# Minibinder interface on a *Litorimonas cladophorae* hydroxylase-domain protein

The target is an aspartyl/asparaginyl/proline hydroxylase domain-containing protein from *Litorimonas cladophorae*; the sequence shown may be one domain of it. The binder is a 63-residue minibinder with three helices.

Target sequence: MDPHVVDRVKLPLSYDAARLRAEYDAMGLHPYMFYSTVMLKLPHERKPEDPPTRSPYIMSLIEAFNQHTQVTLARLLRLEPGSEVRQHCDPMLGLEVPDSVVRLTIPIFGGENVTFYLNDTPVPMQAGECWYLKLSDQHRITHGGLEERVNLTIDMKPTQWVRDLIQDSYTAAQSHS

Starting binder sequence: SLEEEVVERRMRAFAASLNEKDIELNIEDSEALLEADGPNGDPRLPTFIEILKEVREQKRARR

Co-folded model of the target and the binder:
């Protein structure tokens, strides 16, 4: 894969959006304004004495990645209606950078009239999909919708497994378009 | 500017609506975002943090 050419790939992974939303709702997160991030406790950070998680589906999803690569961070990214994420880039998310991180994006809900622009081009993400986005390139989010937009992001080491997953998905997408 | 004044009024109304625990959580989250994002972050965060802290002190004075 040429990291300078591929900026977006929908991966062949699909999650139950209704279960994701139900678990988000059950967390009872505090009110916020504009844009908020919520750090999730990773499966390997849990202790036997911890109470049962309120988000077992999300935890099992993260653990599935942990079986193939090292997940280093998981977050819920929350954007209120009428707000935006200004154009920016995240240099350490470029696969060509030493010690980089792969960030996968899984929309949970709130996508109506929300646009994620990557390299000035909309990314047509739907709830429950899993996307690789080259976030070292310029990106921004606009929110013209009526409810909050929530995405799950999962960061992992750029092992050969995840690089192959991205490449194979890109190759498959080219044969269908 | 007029847009800034409108946003600041929203910030104050939001902060006033929170209990003390939620004010503290918003301060903590906003400070973490400011540190993590640096110069590319949301330029409203410094003002938001100031307003949250100001409202927190106002609520503490009324107890």
């Amino acid at each position: 894969m040429d990291p300078h050419v591929v900026d977006r790939v929908k991966l062949p992974l699909s999650y139950d959006a209704a279960r994701l939303r139900a678990e988000y709702d059950a967390m009872g997160l505090h009110p916020y304004m504009f844009y908020s991030t919520v750090m999730l406790k990773l499966p390997h950070e849990r202790k036997p004495e911890d109470p049962p998680t309120r988000s077992p589906y999300i935890m099992s999803l993260i653990e599935a990645f942990n079986q193939h690569t090292q997940v280093t961070l998981a977050r819920l990214l929350r954007l209120e209606p009428g707000s935006e994420v200004r154009q920016h880039c995240d240099p350490m998310l470029g696969l060509e950078v030493p010690d980089s991180v792969v960030r996968l994006t899984i929309p949970i809900f709130g996508g109506e009239n929300v646009t994620f622009y990557l390299n000035d081009t909309p990314v047509p993400m739907q709830a429950g999909e899993c996307w690789y986005l080259k976030l070292s390139d310029q990106h921004r989010i606009t929110h013209g919708g009526l409810e909050e937009r929530v995405n799950l992001t999962i960061d992992m080491k750029p092992t050969q497994w995840v690089r192959d997953l991205i490449q194979d998905s890109y190759t498959a997408a080219q044969s269908h378009s | 500017s007029l847009e800034e004044e409108v946003v600041e009024r929203r910030m104050r109304a939001f902060a006033a609506s929170l209990n003390e625990k939620d004010i503290e959580l918003n301060i903590e989250d906003s400070e973490a975002l400011l540190e993590a994002d640096g110069p590319n972050g949301d330029p409203r965060l410094p003002t938001f943090i100031e307003i949250l802290k100001e409202v927190r002190e106002q609520k503490r004075a009324r107890r």

## The site

All structures here, and all effects on binding, are outputs of prediction models; none has been measured at the bench.

The target surface has two characters. One stretch, His30 to Phe34, is a loop rich in greasy and aromatic side chains, and it runs into a strand carrying Tyr35, Ser36 and Thr37. Beside it lies a more polar area: Arg75 and Arg103 on strands, and Glu84, Val85, Arg86, His88 and Asp90 in loops.

In the starting design, binder helix 1 lays Met11 and Phe14 over target Pro31, Tyr32, Met33 and Phe34, while Arg10 pairs with target Glu80. Helix 2 brings Asp22, Leu25, Asn26 and Asp29 to His30 and Pro31. The following loop places Pro43 on Arg86, and helix 3 sets Arg44 on Phe34 and Phe48 on Met33.

Each variant below is built on the incumbent, the best design so far, and compared with it.

## Helix 3 and helix 2 around the His30–Phe34 loop

The first variant is Arg44 to Lys, at the start of helix 3. The mutation is predicted to be damaging, and the incumbent stays. Arg44 rests on target Phe34; Lys44 loses that contact and sits near Arg86, a like charge. Arg10 also loses its salt bridge with Glu80. Arginine's broad, flat end probably covers an aromatic ring better than lysine's slim one.

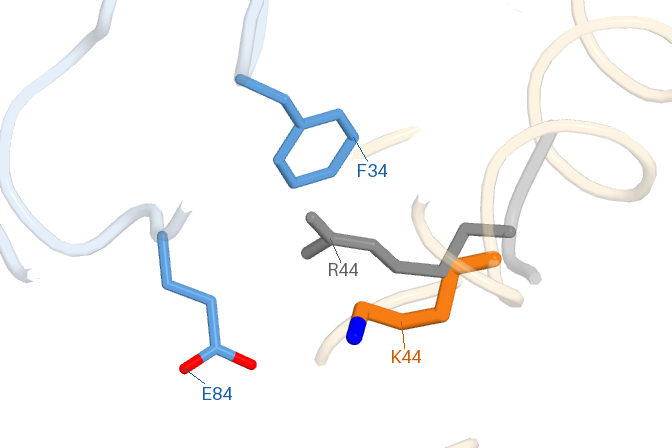
Arg44 to Lys, shown with target residues Phe34 and Glu84 (old side chain gray, new one orange, target blue). Here and below, any dashes link polar atoms that lie close in one sampled model; the discussion ignores those that don't recur across predictions.

Asp22 to Val changes the start of helix 2. It is predicted to be tolerated, with binding about the same, and is not carried forward. Asp22 touches target Pro31, whereas Val22 leans on His30 instead. One modest contact replaces another, which suggests that this edge of the interface does not depend on the acid.

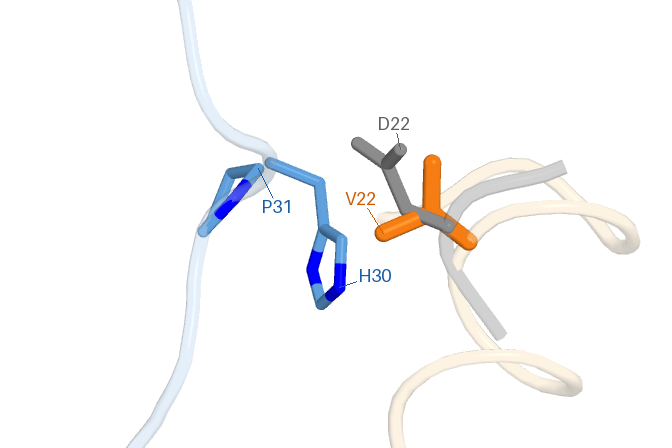
Asp22 to Val, shown with target residues His30 and Pro31.

Further along helix 2, the next variant combines Ala32 to Met with Ala36 to Glu. Together they are predicted to be advantageous, and both join the incumbent. Neither alanine has a lasting target contact. Met32 gains none either, and Glu36 only grazes target Arg75. Opposite charges may help there, but the contacts are too thin to explain the gain or to divide it between the two mutations.

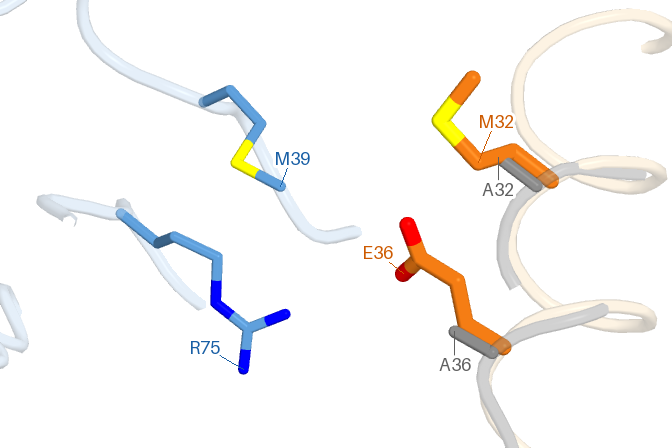
Ala36 to Glu and Ala32 to Met, shown with target residues Met39 and Arg75.

## Phe14, Phe48 and the end of helix 2

This variant pairs Phe14 to Ile on helix 1 with Phe48 to Tyr on helix 3. The pair is predicted to be severely damaging, so the incumbent is unchanged. Phe14 covers Pro31, Tyr32 and Met33, and Phe48 covers Met33 and Phe34. With both changed, the model no longer places the binder reliably. Losing an aromatic ring at 14 is a plausible cause, but this variant alone cannot separate the two mutations.

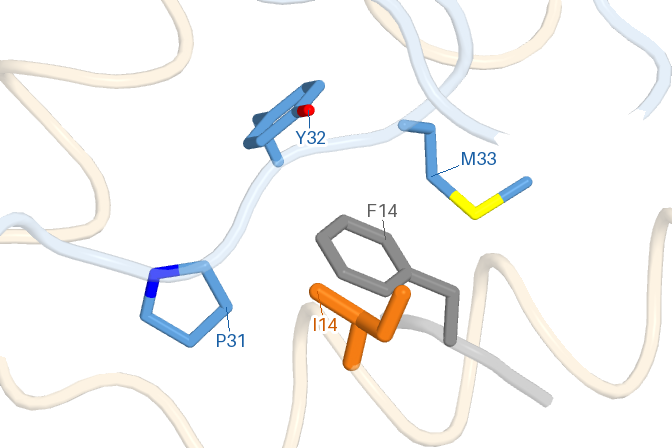
Phe14 to Ile, shown with target residues Pro31, Tyr32 and Met33.

Asp37 to Ser sits at the end of helix 2. It is predicted to be neutral, and Asp37 remains in the incumbent. Asp37 hydrogen-bonds to target Tyr35; the shorter Ser37 makes no lasting contact. Since predicted binding hardly moves, that hydrogen bond probably contributes little.

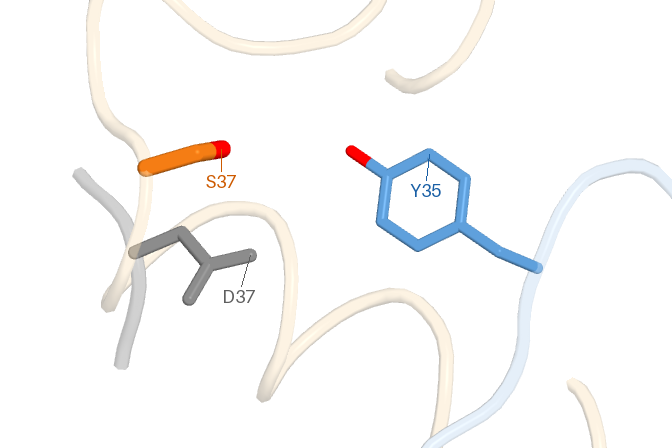
Asp37 to Ser, shown with target residue Tyr35.

Phe48 to Leu returns to helix 3, this time alone. The mutation is predicted to be tolerated, with no clear change, and Phe48 stays. Leu48 rests on the same two target residues as before, Met33 and Phe34. Both side chains are greasy and fairly large, which is probably enough to keep this contact.

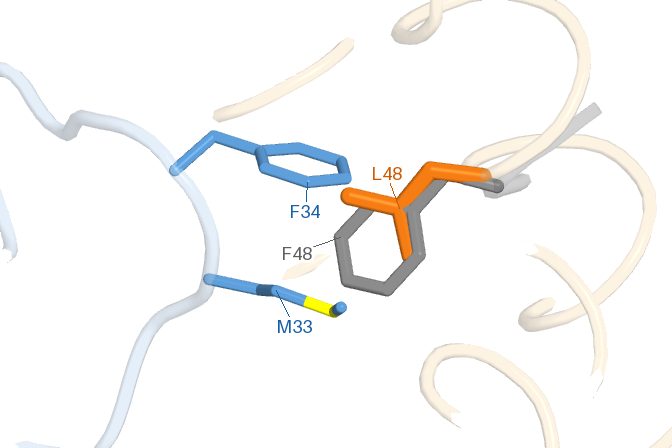
Phe48 to Leu, shown with target residues Met33 and Phe34.

## The loop after helix 2, and helices 1 and 2

Gly41 to Ala lies in the loop between helices 2 and 3. Its predicted effect is close to nil, and the incumbent keeps Gly41. The glycine lightly touches target Tyr35 and Arg86; Ala41 keeps only a light touch on Arg86, and neighboring Asp42 drops its contact with Tyr35. Those loop contacts therefore seem to carry little weight in this design.

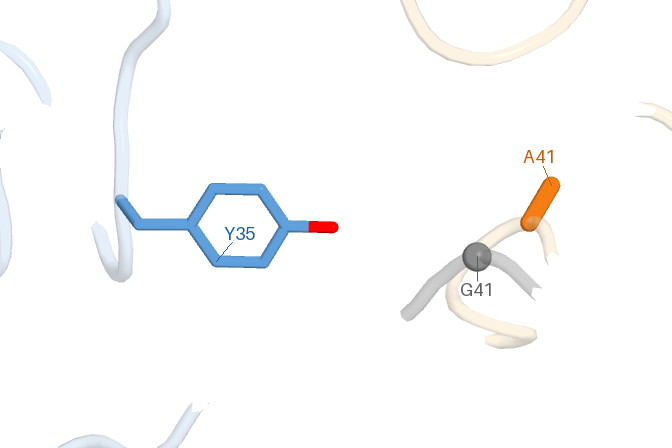
Gly41 to Ala, shown with target residue Tyr35.

Asp29 to His changes the middle of helix 2. It is predicted to be tolerated, leaving Asp29 in place. The aspartate hydrogen-bonds to target His30. His29 turns to Ser36 and Thr37 instead, hydrogen-bonding to the Ser36 side chain and the Thr37 backbone, while Asp22 loses Pro31. A polar side chain can evidently find partners here without a negative charge, though the new contacts bring no predicted gain.

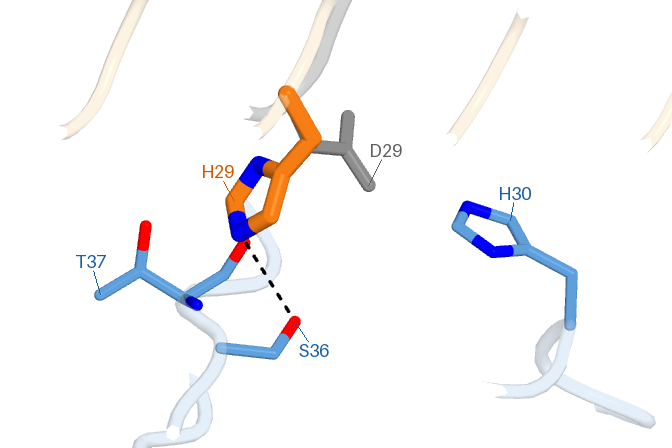
Asp29 to His, shown with target residues His30, Ser36 and Thr37.

The next variant joins Phe14 to Tyr with Glu36 to Asp. This combination is predicted to be severely damaging, and neither mutation is kept. On paper it gains polar contacts: Tyr14 hydrogen-bonds to the backbone of Pro31 and Tyr32, and Asp36 forms a salt bridge with Arg75. Tyr14 still covers Tyr32 and Met33 but no longer Pro31. The contacts do not account for so large a loss, nor do they show which mutation causes it.

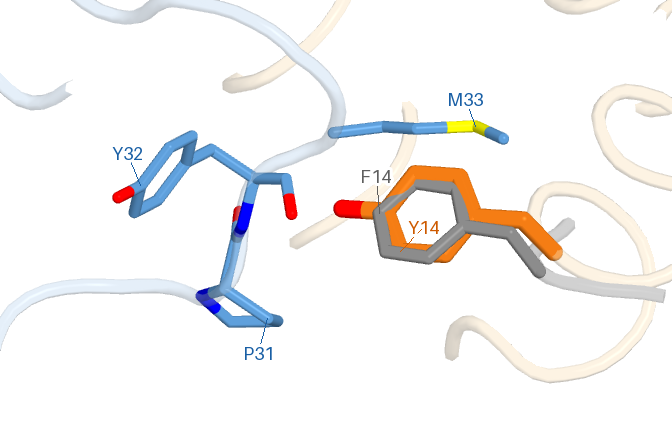
Phe14 to Tyr, shown with target residues Pro31, Tyr32 and Met33.

## Tyr35, Val85 and the helix 3 contact with Met33

Asp42 to Met is another loop mutation. It is predicted to be advantageous, and Met42 enters the incumbent. Asp42 touches only Tyr35, while Met42 covers both Tyr35 and Val85. Nearby, Asp29 gains a contact with Thr37, and Gly41 forms a backbone-to-backbone hydrogen bond with Arg86. A long, uncharged side chain probably suits this greasy pair better than a short acid.

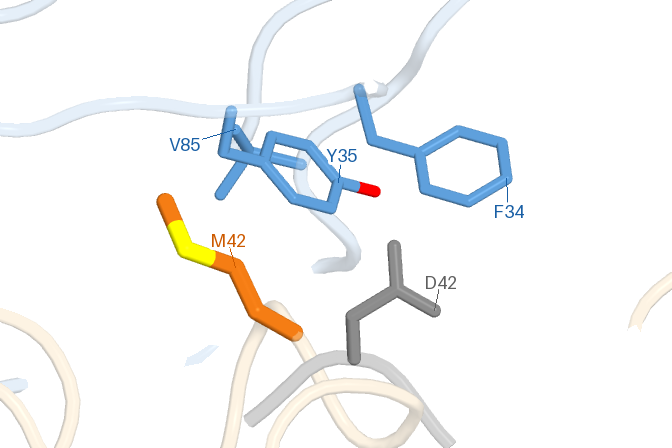
Asp42 to Met, shown with target residues Phe34, Tyr35 and Val85.

Phe48 to Tyr is now tested without a partner. The mutation is predicted to be advantageous and is carried forward. In this incumbent Phe48 rests on Met33 alone; Tyr48 rests on Met33 and Phe34. Arg44 also moves away from Arg86, a like charge. Tyrosine keeps the aromatic ring and adds a polar group, which may suit a spot that is greasy but near the target's backbone.

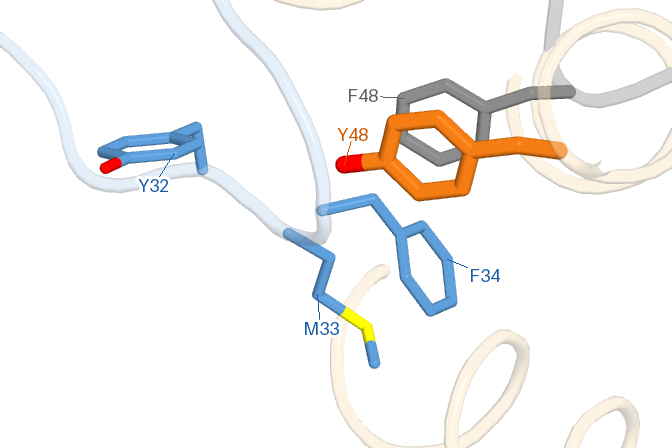
Phe48 to Tyr, shown with target residues Tyr32, Met33 and Phe34.

Glu36 to Lys and Pro43 to Ile come together, one on helix 2 and one in the loop. The pair is predicted to be severely damaging, and the incumbent keeps Glu36 and Pro43. Lys36 has no lasting contact where Glu36 grazed Arg75. Ile43 moves from Arg86 to Phe34, and Leu18 gains Pro31, but Asp29 and Leu33 lose Ser36, and Arg44 loses Phe34. A positive charge near target Arg75 is likely unfavorable, yet the share of each mutation remains unknown.

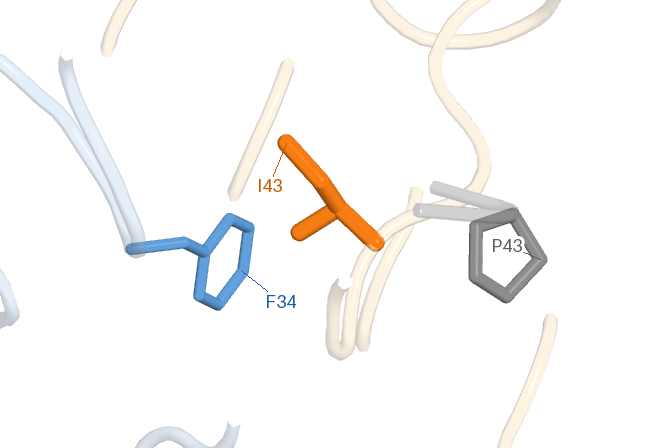
Pro43 to Ile, with the old binder laid onto the new pose and target residue Phe34 drawn.

## Helix 2 beside Ser36, and helix 1 beside Phe34

Asp29 to Arg revisits the middle of helix 2. It is predicted to be severely damaging, and Asp29 stays. The aspartate hydrogen-bonds to target His30 and Ser36; with Arg29, the model gives no dependable placement of the binder. Histidine is tolerated at this position, so being polar is not the problem. Arginine's greater length and its charge are the likelier obstacles.

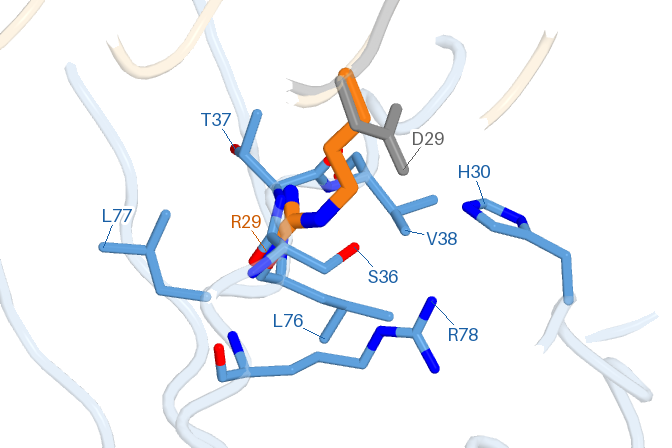
Asp29 to Arg, with the variant laid onto the earlier design's pose and target residues His30, Ser36, Thr37, Val38, Leu76, Leu77 and Arg78 drawn.

Val7 to Glu lies near the beginning of helix 1. Its predicted effect is neutral, so Val7 remains. Both side chains rest on target Phe34, although Leu33 loses Ser36 and Arg44 loses Phe34. The carbon chain of glutamate can probably still lie against the ring, making this edge forgiving.

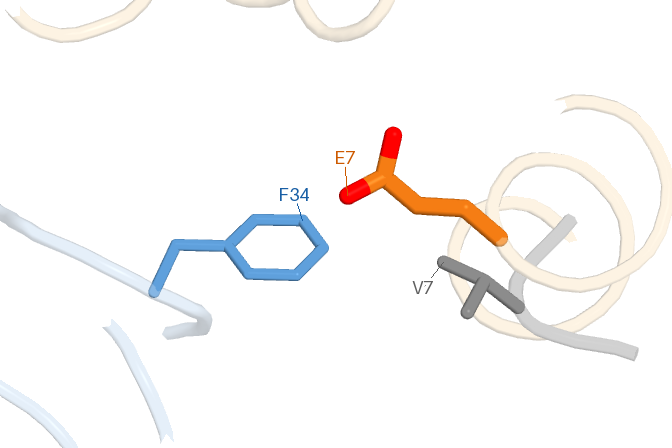
Val7 to Glu, shown with target residue Phe34.

## The Tyr35 contact and the Phe14 contact

Met42 to Ile tests a second greasy side chain in the loop. The mutation is predicted to be damaging, and Met42 is retained. Ile42 still rests on Tyr35, but Leu45 loses its own contact with that residue. Because both side chains are greasy, shape is the likely difference: isoleucine is branched and shorter, methionine long and flexible.

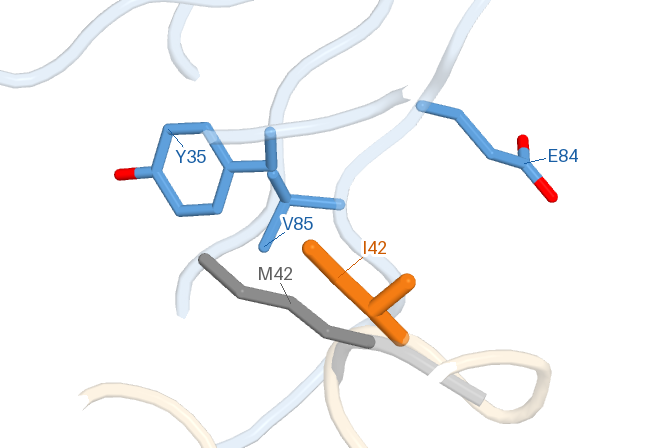
Met42 to Ile, shown with target residues Tyr35, Glu84 and Val85.

Phe14 to Ile is now tried alone, in an incumbent that already carries Tyr48. It is predicted to be severely damaging and is set aside. Phe14's contacts with Pro31, Tyr32 and Met33 give way to an unreliable placement. As Tyr48 alone is advantageous, Ile14 is the probable source of the earlier pair's loss as well. Isoleucine is greasy but lacks the flat ring, which this spot appears to need.

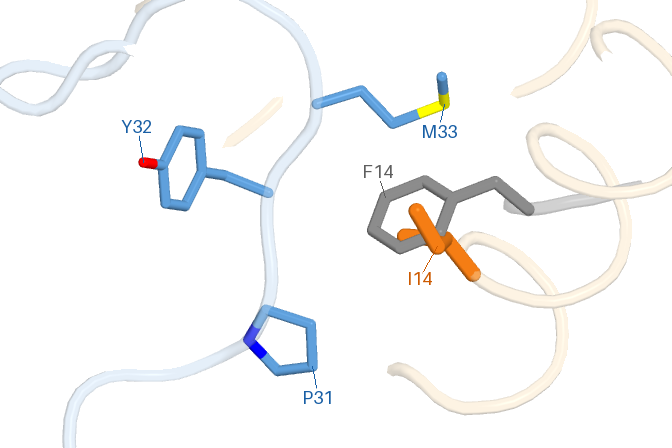
Phe14 to Ile in the later incumbent, shown with target residues Pro31, Tyr32 and Met33.

Phe14 to Trp keeps an aromatic side chain but enlarges it. It is predicted to be damaging, though less so than Ile14, and Phe14 stays. Trp14 touches the same three target residues, while Val7 and Arg44 both lose Phe34 and Arg44 moves close to Arg86. The larger ring system probably crowds its surroundings.

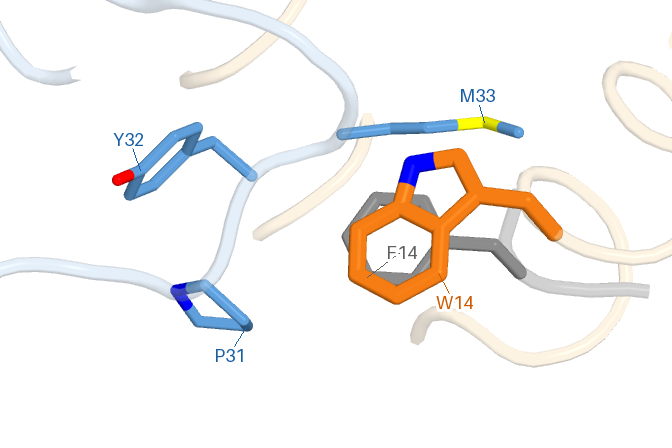
Phe14 to Trp, shown with target residues Pro31, Tyr32 and Met33.

## Thr37, His88 and the basic patch

This variant combines Asp29 to Ser on helix 2 with Gly41 to Ala in the loop. Together they are predicted to be advantageous, and both are carried forward. Ser29 exchanges hydrogen bonds to His30 and Ser36 for one to the Thr37 backbone. Ala41 keeps its backbone hydrogen bond with Arg86 and adds contact with His88. Glu36 gains a salt bridge with Arg103, and Asp37 a hydrogen bond to His88, although Glu36 also comes near Asp90, a like charge. The opposite charges of Glu36 and Arg103 may help. Ala41 alone was neutral in an earlier incumbent, and Ser29 is never tested alone, so the gain belongs to the pair.

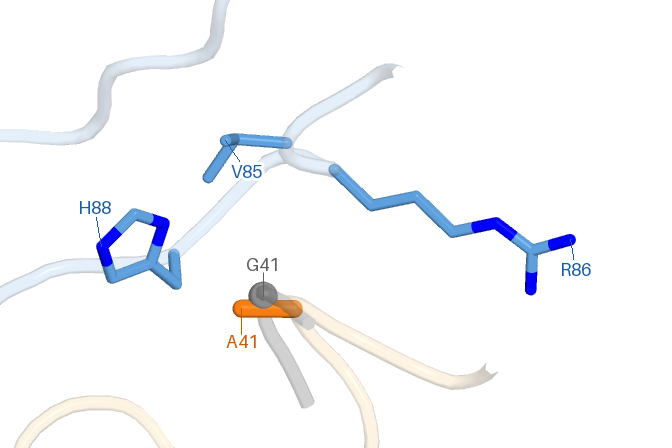
Gly41 to Ala, shown with target residues Val85, Arg86 and His88.

The best design overall is this last incumbent, predicted to be far better than the start. It carries Ser29, Met32, Glu36, Ala41, Met42 and Tyr48.

Final binder sequence: SLEEEVVERRMRAFAASLNEKDIELNIESSEMLLEEDGPNAMPRLPTYIEILKEVREQKRARR

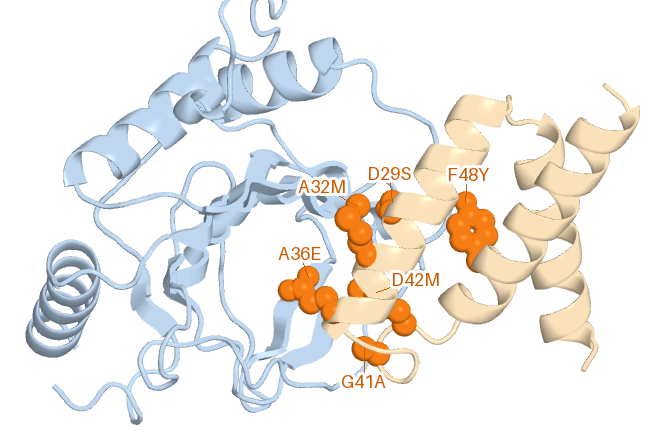
The whole final complex, with the target pale blue, the binder pale orange, and the side chains that differ from the start as orange spheres.

## What this target wants from a binder

The predictions favor a greasy, aromatic center against the target's Pro31 to Phe34. Position 14 is the most demanding: keep Phe, and avoid Ile or Trp. Tyr there is doubtful, having been tested only alongside another mutation. Position 48 is more lenient: Leu matches Phe, and Tyr is favored, with a modelled hydrogen bond to the Met33 backbone in the final design.

Beside Tyr35 and Val85, position 42 favors a long, flexible, greasy side chain: Met over Asp or Ile. At position 44, Arg is favored over Lys.

On helix 2, position 29 should be polar and not too long. Asp and His perform alike, Ser appears in an advantageous pair, and Arg is to be avoided. Position 36 faces Arg75 and Arg103, so an acid is the sensible choice; the evidence is indirect, because every mutation there came with another. Keeping Pro43 is prudent for the same reason.

Positions 7, 22 and 37 each tolerate the one mutation tried, so they offer room for other needs. Met11, Leu25, Asn26 and Leu33 also touch the target in the final model but were never varied, so their importance remains open.